User: The target is a dipeptidase from the unclassified Parcubacteria group.

Target sequence: MSSEILVKDYGERLVDVEAYCPLVWVKNPPQYLREGVAERLKVATENLIKERPDLTFCLNSGWRSAAKQEALFWEQFYLLERRNSAWVAERVMKEANKYVAPSSGLDVSGHLTGGALDLILAFVKTGRKVPMVSSSLTFQENAKTFQSKLSRHIREKRWLMFCVLAKVGFVNVEHEFWHWSFGDRVWAEKTGQSAIYGIIESLY

Starting minibinder: MSEEEREKLREEAKDLIERDQAAEEADDEAAMEKIEKKEEDVLKRFMGEDFKDEVDRVADARGVDSEVLGASFIFNLAAED

Advisor: All structures and binding outcomes here are computer predictions, not measurements.

User: The first round gives the binder arginine in place of Phe75. What happens?

Advisor: This is expected to reduce affinity greatly. Phe75, in helix 4, lies against the target's Ser135, Ser136, Leu137 and Thr138, while the arginine variant cannot be placed reliably. A charged group probably suits this uncharged stretch poorly. The starting design remains the template.

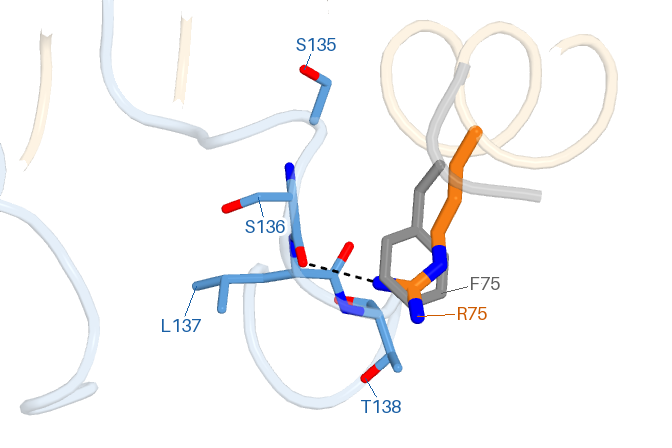
Arginine (orange) in place of Phe75 (gray), with target Ser135, Ser136, Leu137 and Thr138 (blue). Dashes in these pictures mark polar contacts in a single prediction; the text goes by what most predictions agree on, which may be fewer bonds.

User: What about glutamine in place of Asp27?

Advisor: Expected affinity falls. This loop residue keeps touching the target's His153 and adds a hydrogen bond to it. Elsewhere, binder Gln21 gains a bond to target Ser136, but binder Glu24 loses its bond to target Ser134, possibly a poor exchange.

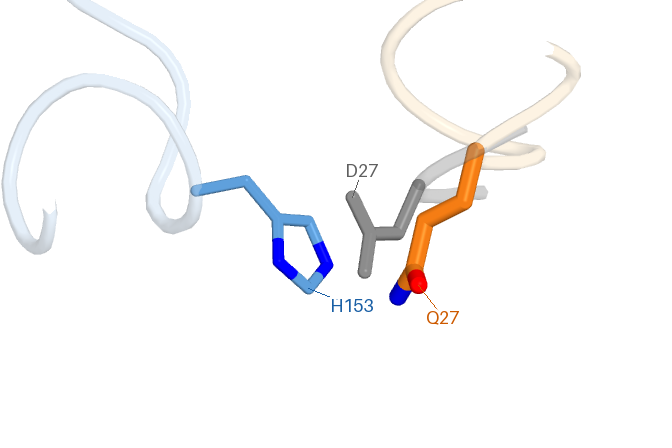
Glutamine in place of Asp27, with target His153.

User: And histidine in place of Ala71?

Advisor: It is expected to reduce affinity. The helix 4 alanine rests against target Ser135. Histidine hydrogen-bonds to that serine and reaches target Val133, but the binder's Ile74 loses contact with the serine, suggesting that the ring crowds this spot.

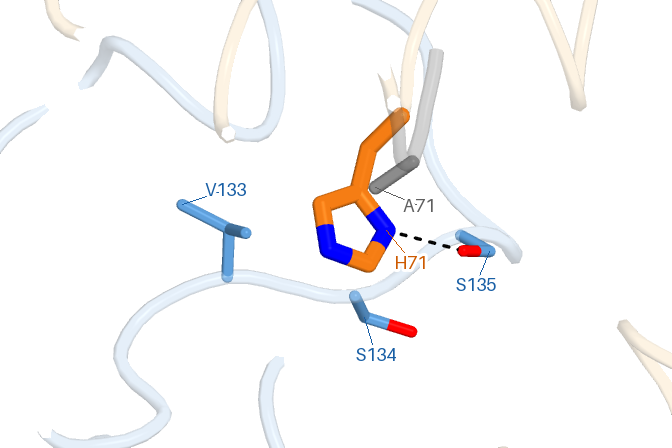
Histidine in place of Ala71, with target Val133, Ser134 and Ser135.

User: Next come arginine in place of Asp27, glutamine in place of Arg57 and leucine in place of Phe75.

Advisor: Together they are expected to reduce affinity sharply. Originally, Asp27 touches target His153, Arg57 forms a salt bridge with target Glu75, and Phe75 covers target Ser135 through Thr138. No dependable bound arrangement emerges for the variant, and no single mutation can be blamed.

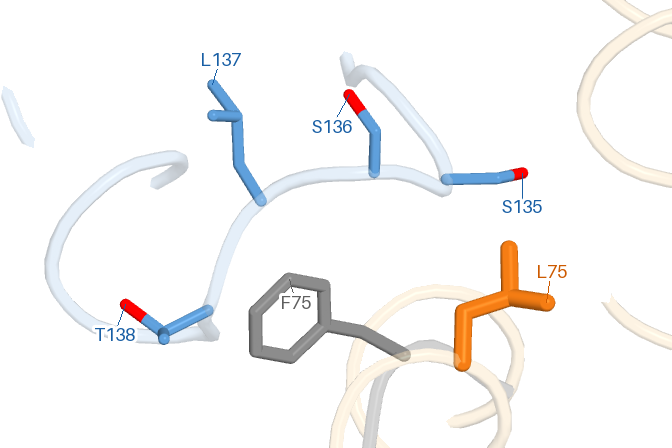
Leucine in place of Phe75, with target Ser135 through Thr138.

User: How does glutamine in place of Glu25 fare?

Advisor: Predicted affinity is essentially unchanged, and the template stays. This helix 1 glutamate only grazes target His153, and glutamine makes no lasting contact, so the charge seems unimportant here.

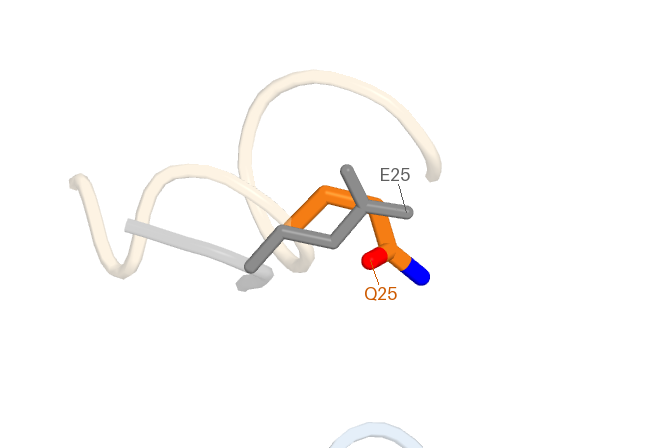
Glutamine in place of Glu25, with no target residue near enough to show.

User: And lysine in place of Asp20?

Advisor: That mutation is expected to reduce affinity. Asp20, in helix 1, brushes the target's Ser134 and Ser135, and lysine brushes only the latter. Binder Glu24 again loses its hydrogen bond to target Ser134, perhaps drawn away by the new positive charge.

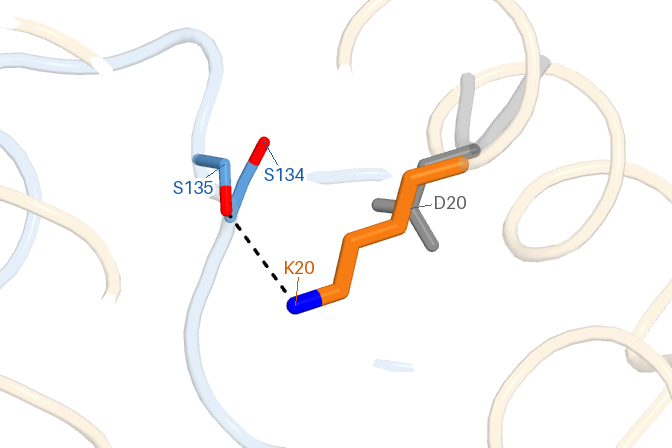
Lysine in place of Asp20, with target Ser134 and Ser135.

User: What does glutamine in place of Glu39 do?

Advisor: It is expected to enhance affinity and joins the template. Either side chain hydrogen-bonds from helix 2 to target Ser135. The binder's Asp20 now bonds to that serine too, while its Ile74 and Phe75 lose touch with it. A neutral amide may let the nearby aspartate approach with less repulsion.

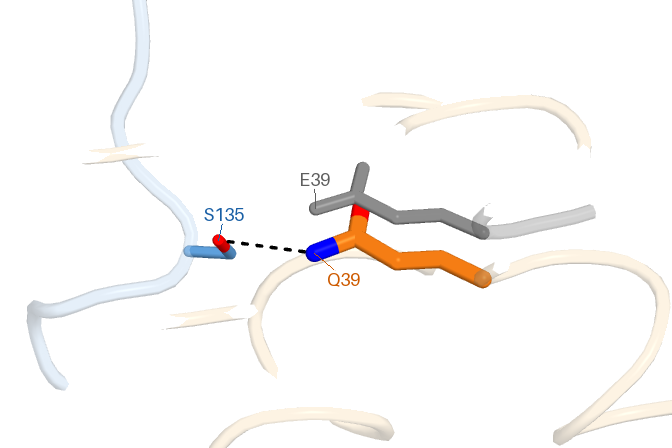
Glutamine in place of Glu39, with target Ser135.

User: This round has lysine in place of Glu25, asparagine in place of Gln39 and asparagine in place of Arg57.

Advisor: A large reduction in affinity is expected. Position 25 goes from faint contacts to nothing steady. Asn57 touches target Leu72 and hydrogen-bonds to target Glu75, which the template's arginine only skims. Asn39 loses the bond to target Ser135, plausibly because it is shorter, though its share of the result is unknown.

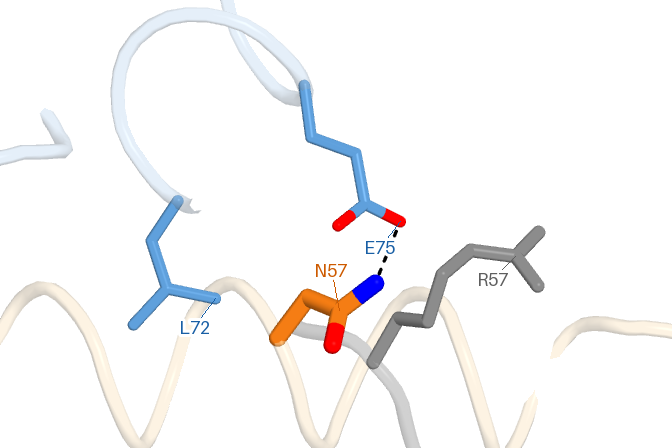
Asparagine in place of Arg57, with target Leu72 and Glu75.

User: What about lysine in place of Glu24, leucine in place of Arg57 and serine in place of Ala71?

Advisor: The combination is expected to enhance affinity, so all three carry forward. Lys24, in helix 1, exchanges the target's Ser134 and Ile154 for its Pro131, Val133, Ser135 and His153. Leu57 settles from helix 3 against target Glu75 and Leu79. Ser71 has looser contact with target Ser135 than alanine does. This round cannot separate their effects.

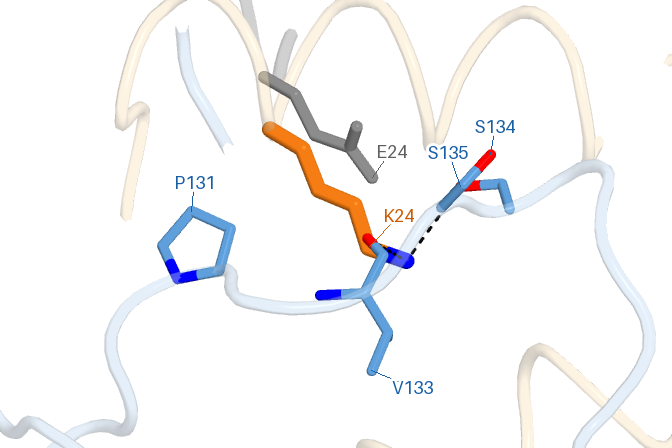
Lysine in place of Glu24, old binder overlaid on the new pose, with target Pro131, Val133, Ser134 and Ser135.

User: And glutamate back in place of Lys24?

Advisor: The reversal is expected to enhance affinity and becomes the template. The binder shifts, Glu24 regains its hydrogen bond to target Ser134 and its contact with target Ile154, and binder Gln39 bonds to target Ser135 again. The previous gain therefore seems to come from binder Leu57, Ser71 or both.

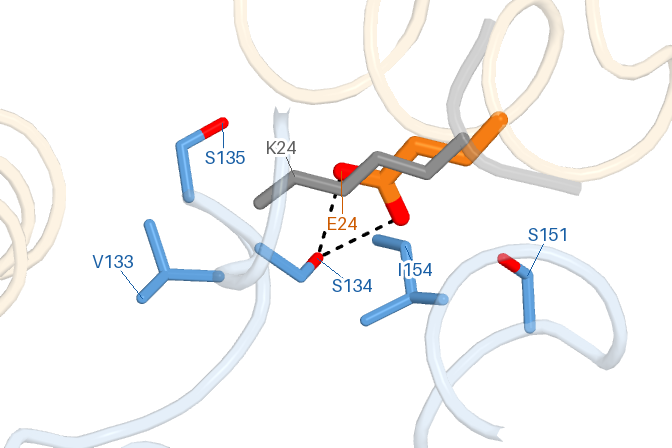
Glutamate in place of Lys24, old binder overlaid on the new pose, with target Ser134, Ser135 and Ile154.

User: Next are tyrosine in place of Ser66 and tryptophan in place of Phe75.

Advisor: These helix 4 mutations are expected to reduce affinity substantially. Tryptophan keeps phenylalanine's contacts with target Ser136, Leu137 and Thr138, but tyrosine loses serine's hydrogen bond to target Lys27. The binder moves, and its Asp56 loses a salt bridge to that lysine. Added bulk at either position could be responsible.

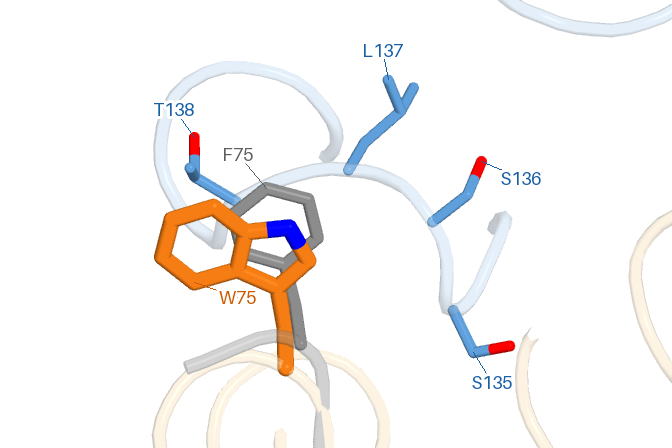
Tryptophan in place of Phe75, with target Ser135 through Thr138.

User: How about asparagine in place of Glu24, threonine in place of Arg62 and phenylalanine in place of Glu67?

Advisor: Expected affinity drops steeply. As the binder repositions, Asn24 leaves the target's Ser134 and Ile154 for Ser151. Thr62, in helix 3, trades the target's Gln76 and Met93 for Tyr99 and Trp178. Phe67, in helix 4, touches target Pro131 but cannot keep glutamate's salt bridge to target Lys129. Any of these losses may contribute.

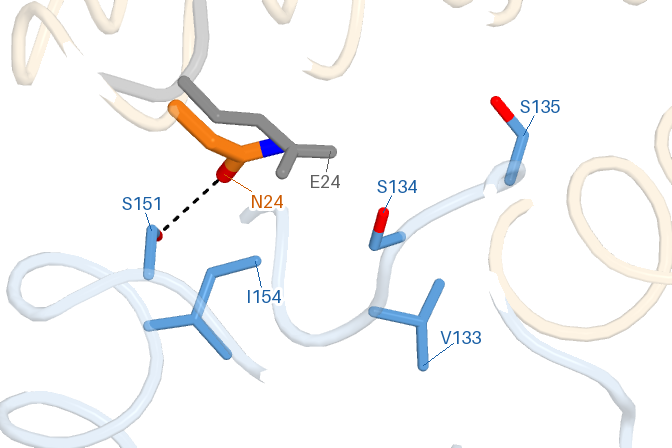
Asparagine in place of Glu24, with target Ser134, Ser151 and Ile154.

User: And alanine in place of Glu24, isoleucine in place of Val58 and leucine in place of Phe75?

Advisor: They are expected to reduce affinity greatly, leaving the binder's placement uncertain. Alanine cannot supply glutamate's hydrogen bond to target Ser134, isoleucine enlarges a helix 3 residue lying against target Leu80 and Met93, and leucine removes the ring beside target Leu137. Both combinations containing Leu75 fare poorly, which implicates it without isolating it.

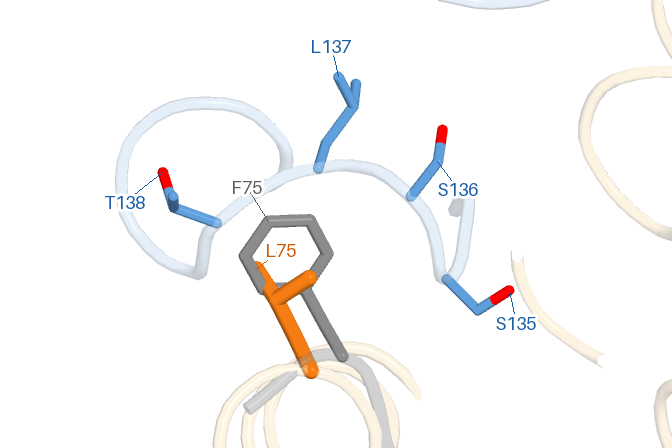
Leucine in place of Phe75, beside target Ser135 through Thr138.

User: What does asparagine in place of Glu80 do?

Advisor: It is expected to reduce affinity markedly. Glu80, in the binder's tail, only skims target Val88 and Arg91, and asparagine has no stable contact. Binder Phe46, Asp56 and Leu57 lose contacts while other residues gain some. Lost attraction to target Arg91 might matter, but the contacts do not explain so large an effect.

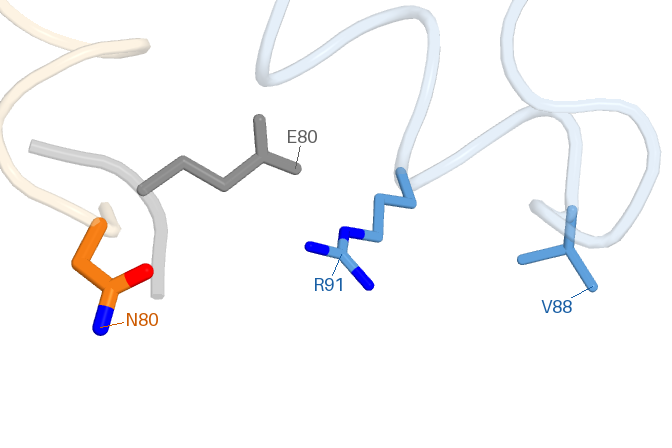
Asparagine in place of Glu80, with target Val88 and Arg91.

User: This round pairs aspartate in place of Glu29 with asparagine in place of Asp65.

Advisor: The pair is expected to enhance affinity, and both enter the template. Asp29, in helix 2, keeps the salt bridge to target Lys157, adds a hydrogen bond to target His153 and meets target Phe123 and Pro131. Asn65, in a loop, stays against target Trp178 but loses a bond to target Asn60. The shorter acid may fit more snugly, though neither mutation is tested alone.

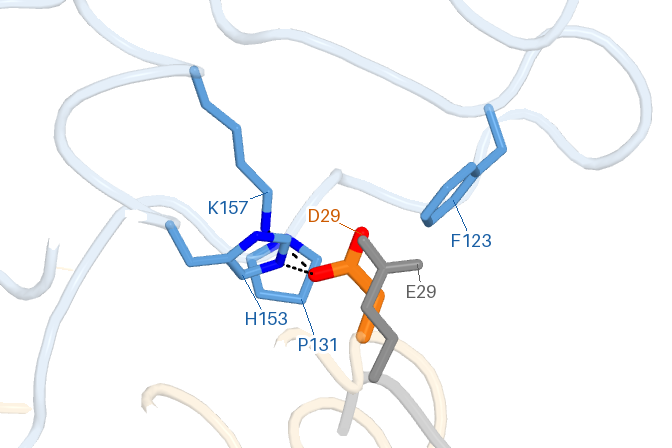
Aspartate in place of Glu29, with target Phe123, Pro131, His153 and Lys157.

User: And phenylalanine in place of Asp29?

Advisor: Reduced affinity is expected, so aspartate stays. The ring still touches the target's Phe123 and Pro131 but forfeits the bonds to its His153 and Lys157, suggesting that polar pairing outweighs hydrophobic bulk here.

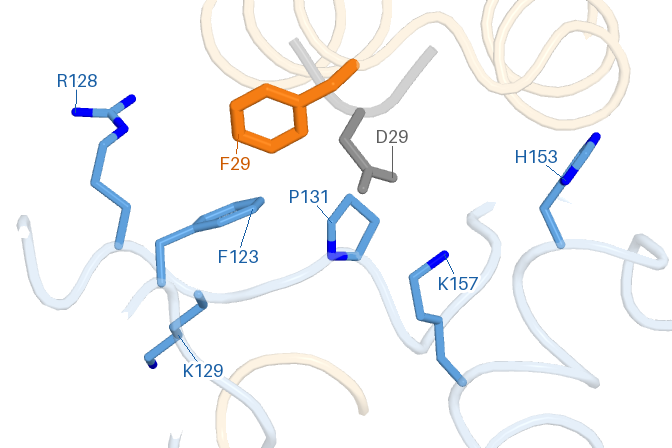
Phenylalanine in place of Asp29, with target Phe123, Pro131, His153 and Lys157.

User: Which design is best overall?

Advisor: The one carrying Asp29, Gln39, Leu57, Asn65 and Ser71, predicted to bind far better than the start: MSEEEREKLREEAKDLIERDQAAEEADDDAAMEKIEKKQEDVLKRFMGEDFKDEVDLVADARGVNSEVLGSSFIFNLAAED

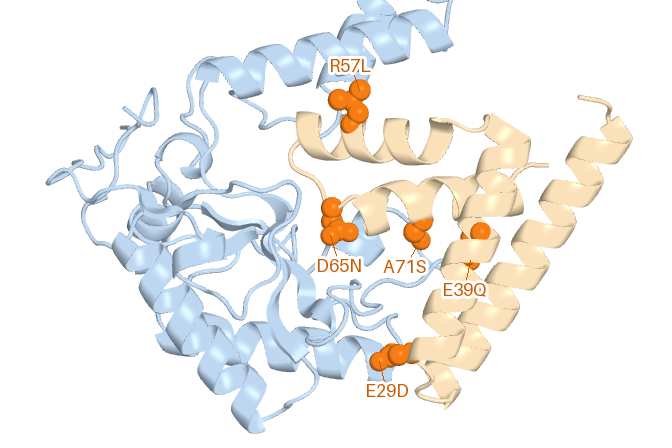
The final complex, with the target pale blue, the binder pale orange and changed side chains as orange spheres.

User: What does this target want from a binder?

Advisor: The predictions favor hydrogen bonds around the target's Ser134 and Ser135, supplied by acids at binder positions 20 and 24 and glutamine at 39. They also favor aspartate at 29, facing target His153 and Lys157, and phenylalanine at 75, against target Ser136 through Thr138. Leucine at 57 and a small serine at 71 are supported as a pair. Binder Val64, Val68 and Leu69 make hydrophobic contact with target Phe139, although no round varies them.

On the binder, the predictions argue against positive charge at 20, 24 or 75, histidine at 71, phenylalanine at 29, and amides replacing the acids at 27 or 80.